# Mutating a nanobody against a Streptomyces DUF6415 protein

The target is a DUF6415 family natural product biosynthesis protein from Streptomyces.

Target sequence: MHHPTEPFRAGEVELAALIAEATAAGRSLPPQRRLEQLDQRLRVELQRLAAIVQAHADGMNRGGRDWYCRDWALGATRNALRDPLATSVIPAAAHVAELGRLLGQLTGYVGKER

Starting nanobody, numbered sequentially along the chain: QVKLQESGGGLVQPGGSLRLSCASSVPLSSFNVMGWYRQAPGKQRELVAGIFTDGSTFYADSVKGRFTISRDDAKNTVFLQMNSLTTEDTAVYYCNAEPLLLFGSVDYWGQGTQVTVSS

Computed backbone of the complex, before any changes:
């Protein structure tokens, strides 16, 4: 593993893999137990990144598109996190895929920094 | 390739109305946010309005109460209804779309449509 100041951190690689598997869930339709595992991991990461994106948004001009996009993504994340994972595979896979897309979106905003 | 095509611009008297359309070559669910920007001669391009996939909207302060953004997913089209127009609204209006973000995404832009408010 490279020193932490090098191109990749271990957390970034693991996060990208989580996003990829989650966003594919609607097509791959993993078993319910796998969807539950993904859901638990996604919620932890979404809460962490949402705090970072919230801090960035608090420093932005509220009348600009960048602020509106981050505020909307934060609201969508809060709403998605309030719903429990569905107990059947098709709606559960759709929910996991939604969480994955939101995680990708928040990750993208963290990468842009502002 | 994604294409955005604006229409509905033109010449209108102060106090008049226009309706702009932006047709997308792909379903609107392909975008996180769509919206309108405008640029008057010698000025920077500025936000006018935006609409998210869930239908929620936002507006620049200068157009709130006068302009309404909406979407028709079945027609792959976003609209801007512009009422109570003034000469300050004269500009080229551009449709804009942000794709669903993964990493390093870039926006799509239309070609622009001219709106001229003149007595």
């Amino acid at each position: 593993m490279h020193h932490p100041t090098e191109p990749f951190r271990a957390g970034e690689v693991e996060l990208a893999a989580l996003i990829a598997e989650a966003t594919a869930a609607g097509r791959s339709l993993p078993p319910q137990r796998r969807l539950e595992q993904l859901d638990q991991r996604l919620r932890v990461e979404l809460q962490r990144l949402a705090a970072i994106v919230q801090a960035h948004a608090d420093g932005m001009n509220r009348g600009g598109r960048d602020w509106y996009c981050r505020d909307w993504a934060l609201g969508a994340t809060r709403n998605a996190l309030r719903d429990p994972l569905a107990t059947s595979v098709i709606p559960a896979a759709a929910h996991v895929a939604e969480l994955g897309r939101l995680l990708g979106q928040l990750t993208g905003y963290v990468g842009k920094e502002r | 390739q994604v294409k955005l095509q604006e229409s509905g611009g033109g010449l209108v008297q102060p106090g008049g109305s226009l309706r702009l359309s932006c047709a997308s070559s792909v379903p609107l669910s392909s975008f996180n946010v769509m919206g309108w920007y405008r640029q008057a001669p010698g000025k920077q391009r500025e936000l006018v309005a935006g609409i998210f996939t869930d239908g929620s909207t936002f507006y620049a302060d200068s157009v709130k109460g006068r302009f309404t953004i909406s979407r028709d997913d079945a027609k792959n089209t976003v609209f801007l209804q512009m009422n109570s127009l003034t000469t300050e609204d004269t500009a080229v209006y551009y449709c804009n779309a942000e794709p669903l973000l993964l990493f390093g995404s870039v926006d799509y832009w239309g070609q622009g449509t001219q709106v001229t408010v003149s007595s």

All structures and binding outcomes here are computed predictions, not measurements.

## Round 1: D54→F

The D54→F variant shows a large loss in predicted affinity. In the starting design, D54 of the binder's CDR2 lies against target W72 and hydrogen-bonds to it. The variant cannot be placed reliably on the target. Phenylalanine is bulkier and cannot accept that hydrogen bond, and either difference may contribute. The starting design remains the running best.

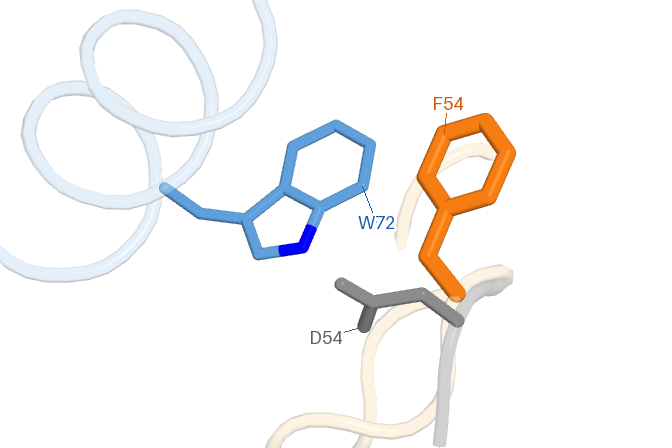
D54→F laid onto the earlier pose beside target W72, with the old side chain gray, the new one orange and the target blue. The close-ups each come from a single predicted structure, whose polar contacts are dashed; a bond that most other predictions lack is treated as absent in the text.

## Round 2: V33→I

In the V33→I variant, the binder's predicted hold on the target is weaker. V33 in CDR1 rests on target C69, whereas the isoleucine version has no dependable binding geometry. Both side chains are hydrophobic and branched, so this spot may simply lack room for an extra carbon. Valine stays.

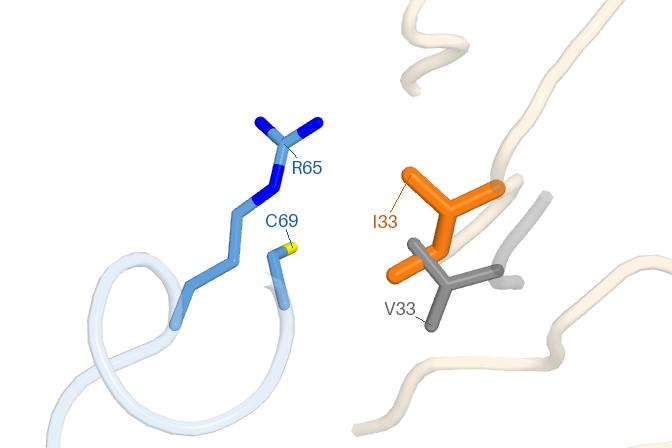
V33→I with target R65 and C69.

## Round 3: F103→L

Against the running best, F103→L is predicted to be about equivalent. F103 in CDR3 sits against target T107, which the smaller leucine only grazes. That contact seems to contribute little in this design, and the mutation is not kept.

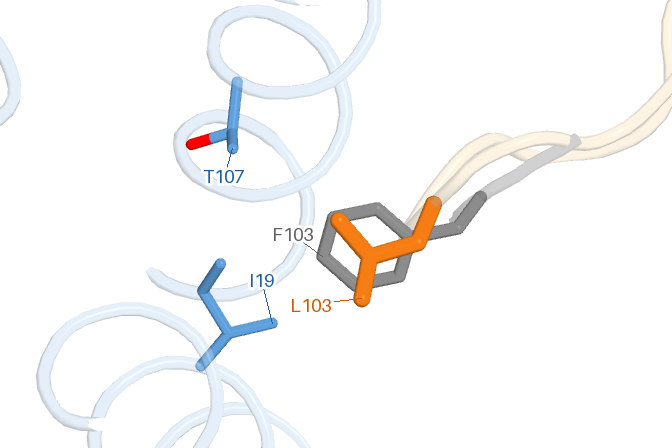
F103→L with target I19 and T107.

## Round 4: Y59→L

Applied to the running best, Y59→L is modelled as roughly binding-neutral. Either side chain at this CDR2 position just brushes target Y68. Elsewhere, binder L47 gains contact with target Y68 and binder L101 with target G108, while binder E98 loses its salt bridge to target R65. These shifts may offset one another. Tyrosine stays.

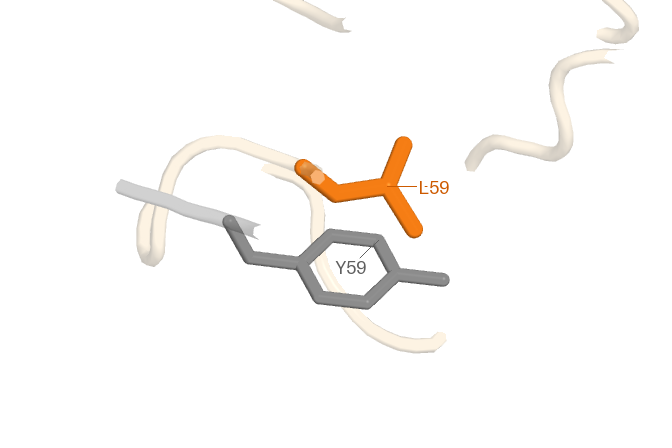
Y59→L, with no target residue near enough to draw.

## Round 5: N32→R

Predicted engagement of the target wanes with N32→R. N32 in CDR1 hydrogen-bonds to target Q105. Arginine instead stretches across target C69, W72 and Q105 and bonds to target Y109. Touching more of the target need not help: fitting a long, charged side chain here may cost more than it returns. The mutation is dropped.

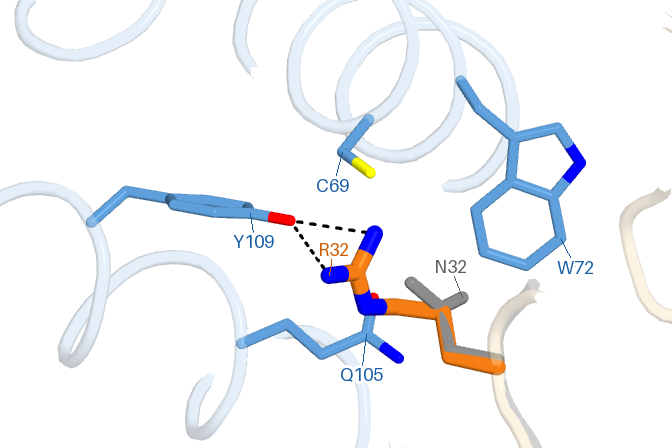
N32→R with target C69, W72, Q105 and Y109.

## Round 6: F58→N

The computed effect of F58→N on binding is strongly negative. The ring of F58 in CDR2 lies against target R65 and Y68, and with asparagine no reliable complex emerges. Arginine and tyrosine both pair well with a broad aromatic face, which a small amide probably cannot replace. F58 is retained.

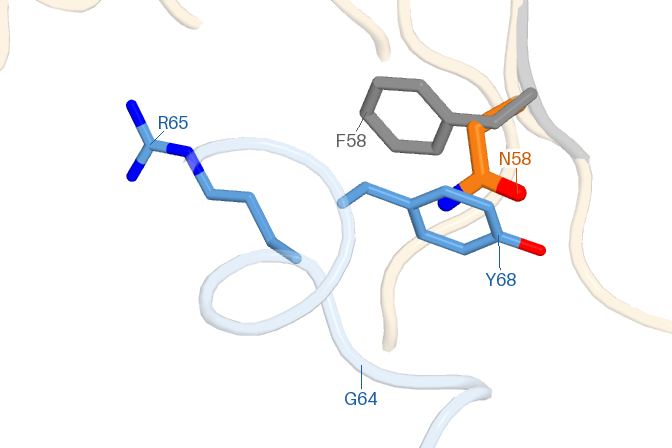
F58→N laid onto the earlier pose, with target G64, R65 and Y68.

## Round 7: D54→E

The D54→E variant loses predicted affinity and is set aside. Glutamate keeps the charge, the packing against target W72 and the hydrogen bond to it, so the contacts do not explain the loss. Taken with round 1, the result suggests that this position prefers a short side chain.

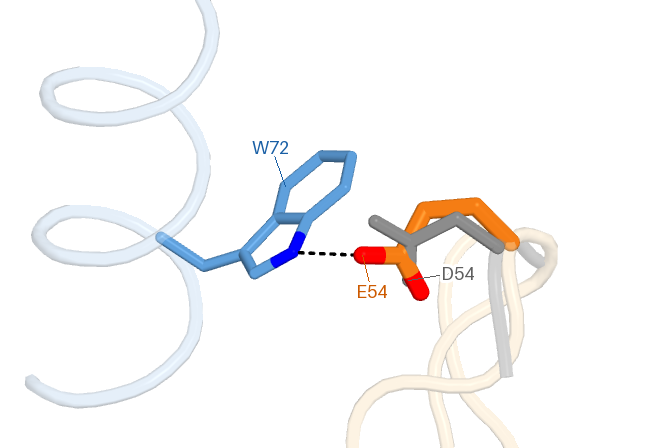
D54→E beside target W72, with the old binder laid onto the new pose.

## Round 8: S30→I

With S30→I, the binder's modelled hold on the target is stronger. Neither serine nor isoleucine at this CDR1 position makes lasting contact with the target. The differences appear in CDR3, where L101 gains a backbone hydrogen bond to target Q105 and packing against target G108, while binder E98 loses its salt bridge to target R65. Isoleucine may act indirectly, by changing how the loops settle. This variant becomes the running best.

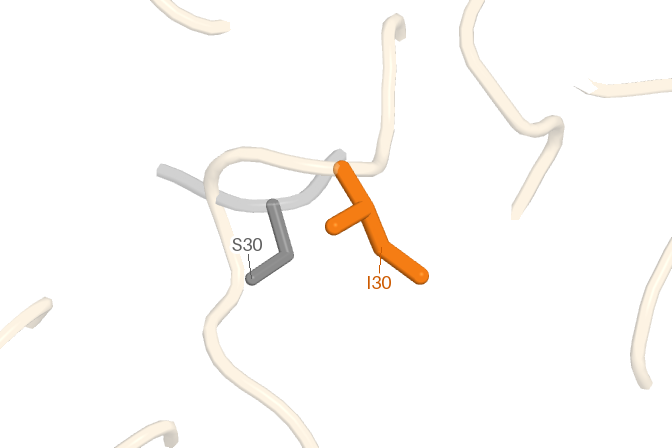
S30→I, with no target residue close enough to show.

## Round 9: N32→Q

Compared with the running best, N32→Q is predicted to bind more weakly. Binder N32 now rests on target Q105 and hydrogen-bonds to target Y109. Glutamine bonds to both, and binder E98 regains its bridge to target R65. However, binder L101 loses its backbone bond to target Q105 and its packing against target Q105 and G108. As with arginine, extra length seems to fit poorly here. Asparagine stays.

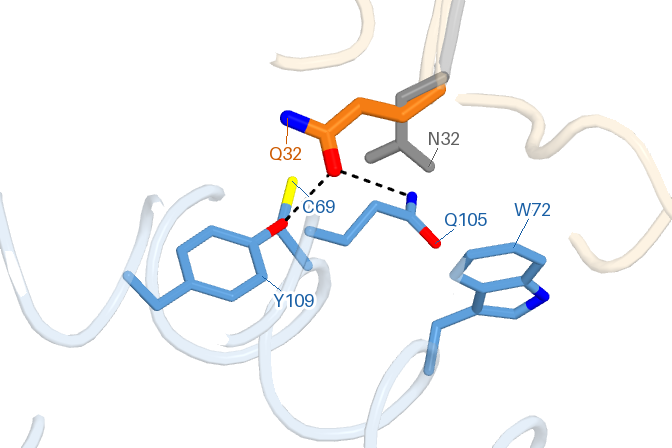
N32→Q with target C69, W72, Q105 and Y109.

## Round 10: F58→L

Applied to the running best, F58→L strongly disfavors predicted binding. Leucine keeps the contact with target Y68 but not with target R65. Binder N32, V33 and L101 also lose their respective links to target Y109, C69 and K112. A new hydrogen bond from binder E98 to target Y109 and contact between binder L102 and target T23 apparently do not compensate. Since asparagine and leucine both fall short, the position probably needs the ring's size and shape as well as its hydrophobicity. F58 stays.

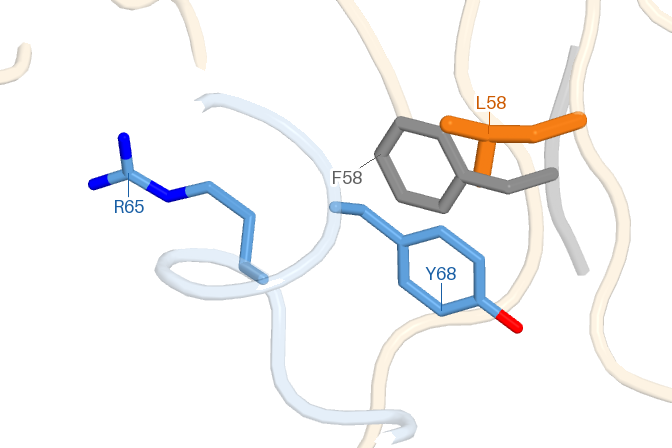
F58→L with target R65 and Y68.

## Round 11: E98→G

Modelled engagement of the target falls sharply with E98→G. In the running best, E98 of CDR3 only skims target R65, C69, Y109 and K112, yet the glycine variant has no trustworthy placement. Such light contacts hardly explain the drop. Glycine may loosen the loop, and it removes a negative charge near positive target residues. The mutation is discarded.

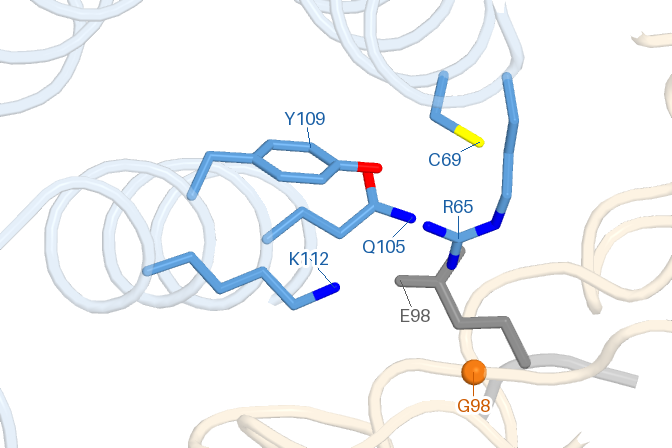
E98→G with target R65, C69, Q105, Y109 and K112.

## Round 12: P99→K

The predicted effect of P99→K on binding is strongly positive. Neither residue at this CDR3 position touches the target steadily, but the neighbors change. Binder E98 now lies against target R65 and forms a salt bridge with it, and binder L100 meets target G108. Binder S56 gives up a hydrogen bond to target W72, and binder L101 its backbone bond and packing with target Q105.

Proline restricts the backbone, so removing it may let CDR3 seat better. Whether lysine itself matters is untested. P99→K joins S30→I in the running best.

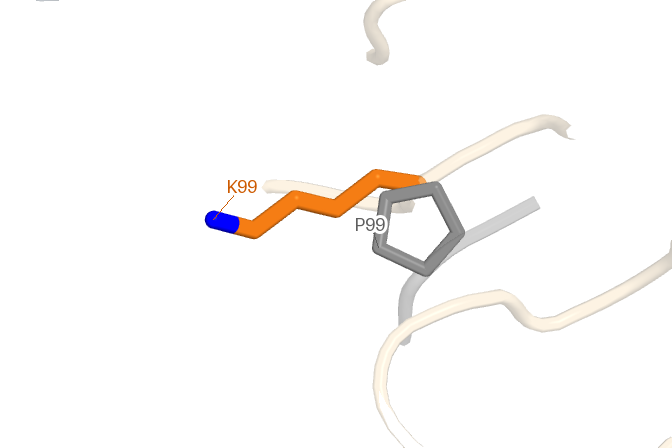
P99→K, with no target residue near enough to draw.

## Round 13: L101→Y

The L101→Y variant is near parity in predicted affinity. Binder L101 by now only brushes target G104, T107 and G108, and tyrosine rests on target H3 instead. Binder G104 loses its backbone hydrogen bond with target G108, and binder S105 its contact with target K112. The exchange appears even, and leucine stays.

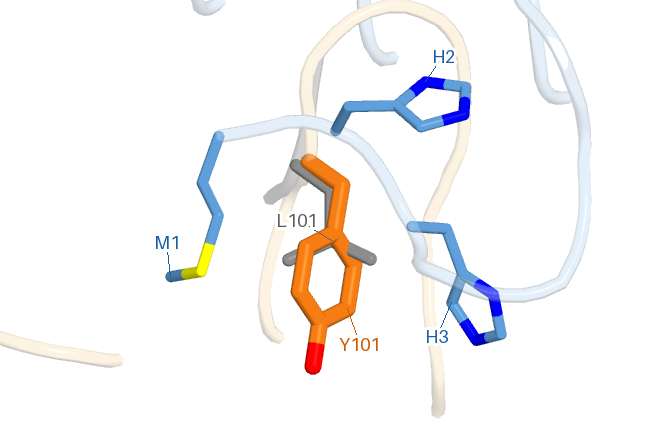
L101→Y with target M1, H2 and H3.

## Round 14: L100→F

In the L100→F variant, the binder's computed hold is much weaker. Both side chains at this CDR3 position sit against target Q105, G108 and Y109. Further along the loop, however, binder F103 and G104 lose their backbone hydrogen bonds to the backbone of target T107 and G108, respectively. The larger ring may wedge the two chains apart. Leucine is retained.

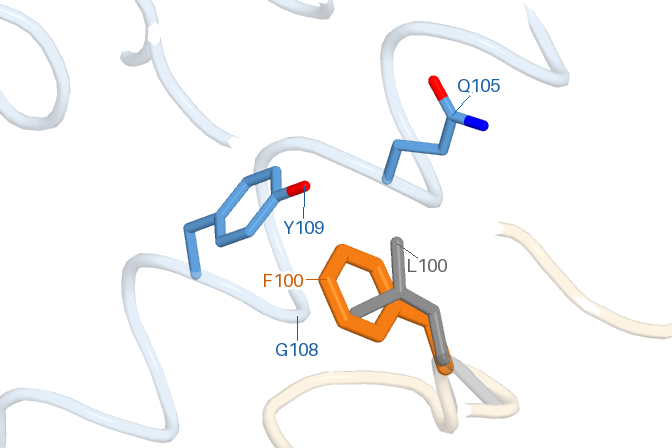
L100→F with target Q105, G108 and Y109.

## Round 15: S56→D

S56→D and the running best are about equivalent in predicted binding. Serine and aspartate alike make only glancing contact with target W72, so the added charge in CDR2 seems to have little to act on. The mutation is not carried forward.

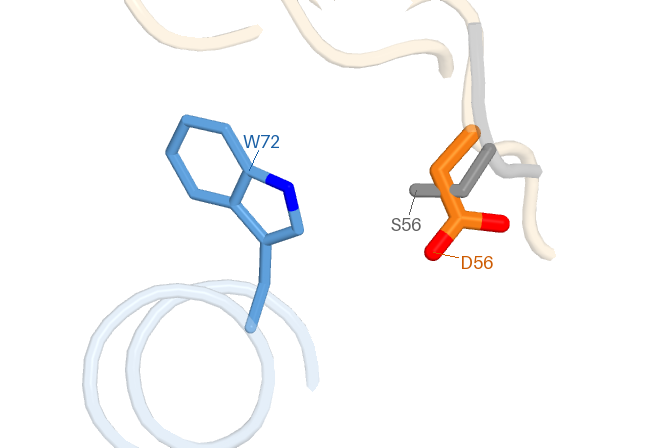
S56→D with target W72.

## Round 16: E98→G

Applied to the running best, which now carries K99, E98→G is predicted to disfavor binding heavily. Here binder E98 lies against target R65 and forms salt bridges with target R65 and K112, despite the nearby negative charge of target D66. Glycine can do none of this, and again no credible complex results. Because the loss is also large in round 11, without those bridges, loop flexibility or broader charge attraction may matter too. E98 stays.

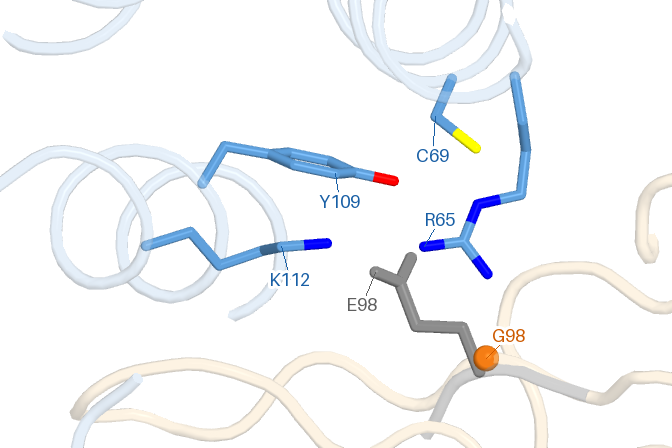
E98→G laid onto the earlier pose, with target R65, C69, Y109 and K112.

## Round 17: S105→R

Predicted engagement of the target remains essentially unchanged with S105→R. S105 in CDR3 rests on target K112. Arginine lies along target Y109 and E113, hydrogen-bonds to the backbone of target G108 and G111, and pairs its own backbone with that of target R114. Binder E98 gains a bond to target Y109, and binder L101 meets target R114.

Against these gains, the arginine approaches the like charge of target R70, as binder D107 does with target E113. Binder E98 loses its bridge to target K112, and binder G104 its backbone bond with target G108. The changes plausibly cancel, and serine stays.

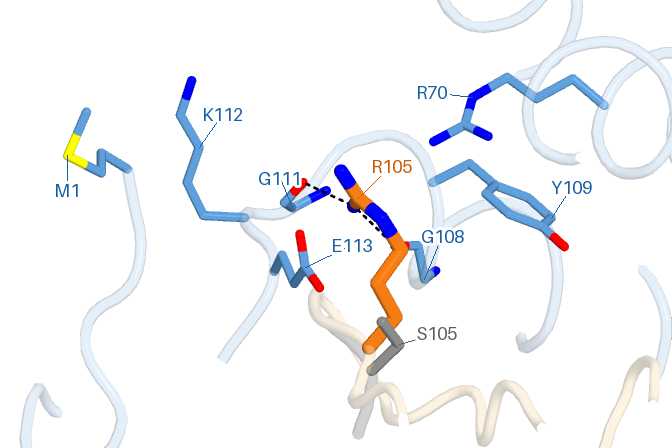
S105→R with target residues including R70, G108, Y109, G111, K112 and E113.

## Round 18: D107→R

The modelled effect of D107→R on binding is strongly negative. D107 in CDR3 forms a salt bridge with target R65. Arginine finds no stable partner on the target, and the binder sits differently. Reversing the charge probably turns attraction to R65 into repulsion. The mutation is dropped.

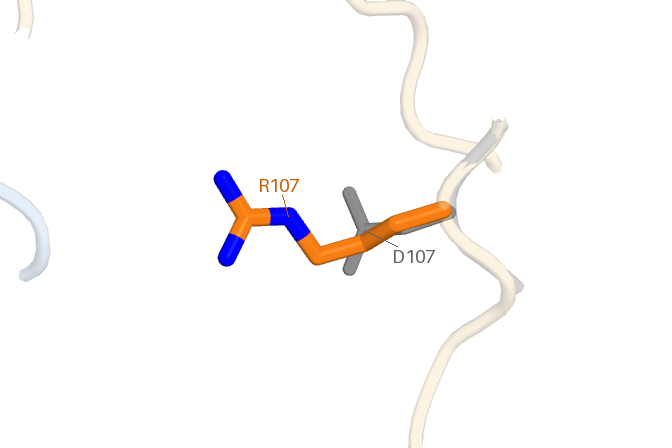
D107→R with the old binder laid onto the new pose and no target residue close enough to draw.

## The design with S30→I and P99→K

The best design overall carries S30→I and P99→K. It is predicted to bind far better than the starting nanobody, and its interface is modelled with confidence.

Final sequence: QVKLQESGGGLVQPGGSLRLSCASSVPLSIFNVMGWYRQAPGKQRELVAGIFTDGSTFYADSVKGRFTISRDDAKNTVFLQMNSLTTEDTAVYYCNAEKLLLFGSVDYWGQGTQVTVSS

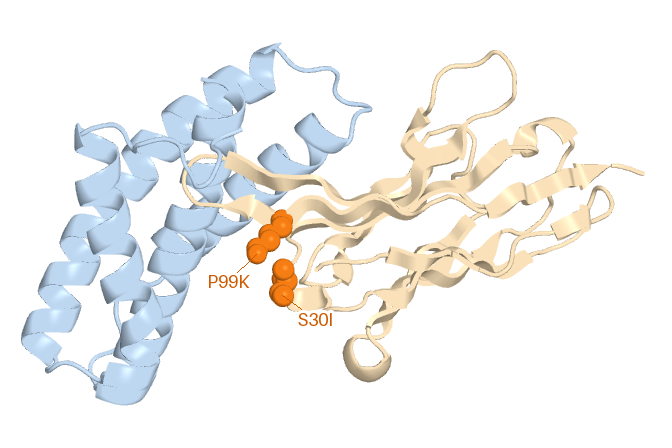
The whole final complex, with the target pale blue, the binder pale orange and binder I30 and K99 as orange spheres.

## What this target wants from a binder

The predictions favor acidic and polar partners around target R65. Binder E98 and D107 form salt bridges with it, binder N96 adds a hydrogen bond, and E98 also reaches target K112. Avoid glycine at binder position 98 and charge reversal at 107.

Along the target helix bearing R65, Y68, C69 and W72, they favor aromatic rings beside compact side chains. Binder F58 covers R65 and Y68, and neither leucine nor asparagine replaces it. Binder F52, never mutated, spans Y68, C69 and W72. Keep binder V33 against target C69, D54 bonded to target W72 and N32 bonded to target Y109, since every larger residue tried at these positions lowers predicted affinity.

At the target's C-terminal helix, they favor a closely seated CDR3, with leucine rather than phenylalanine at binder position 100 and backbone bonds from binder F103 and G104 to target T107 and G108. Binder L102 adds hydrophobic contact with target A16 and I19. The F103 ring touches target H2, F8, E12, L15 and T107, although leucine does about as well there in the starting design.

The mutations tried at binder positions 56, 59, 101 and 105 make little predicted difference. The predicted gains come from I30 and K99, which have no steady target contact themselves. The predictions thus favor preserving the central contact residues while varying nearby loop positions that may set how they meet the target.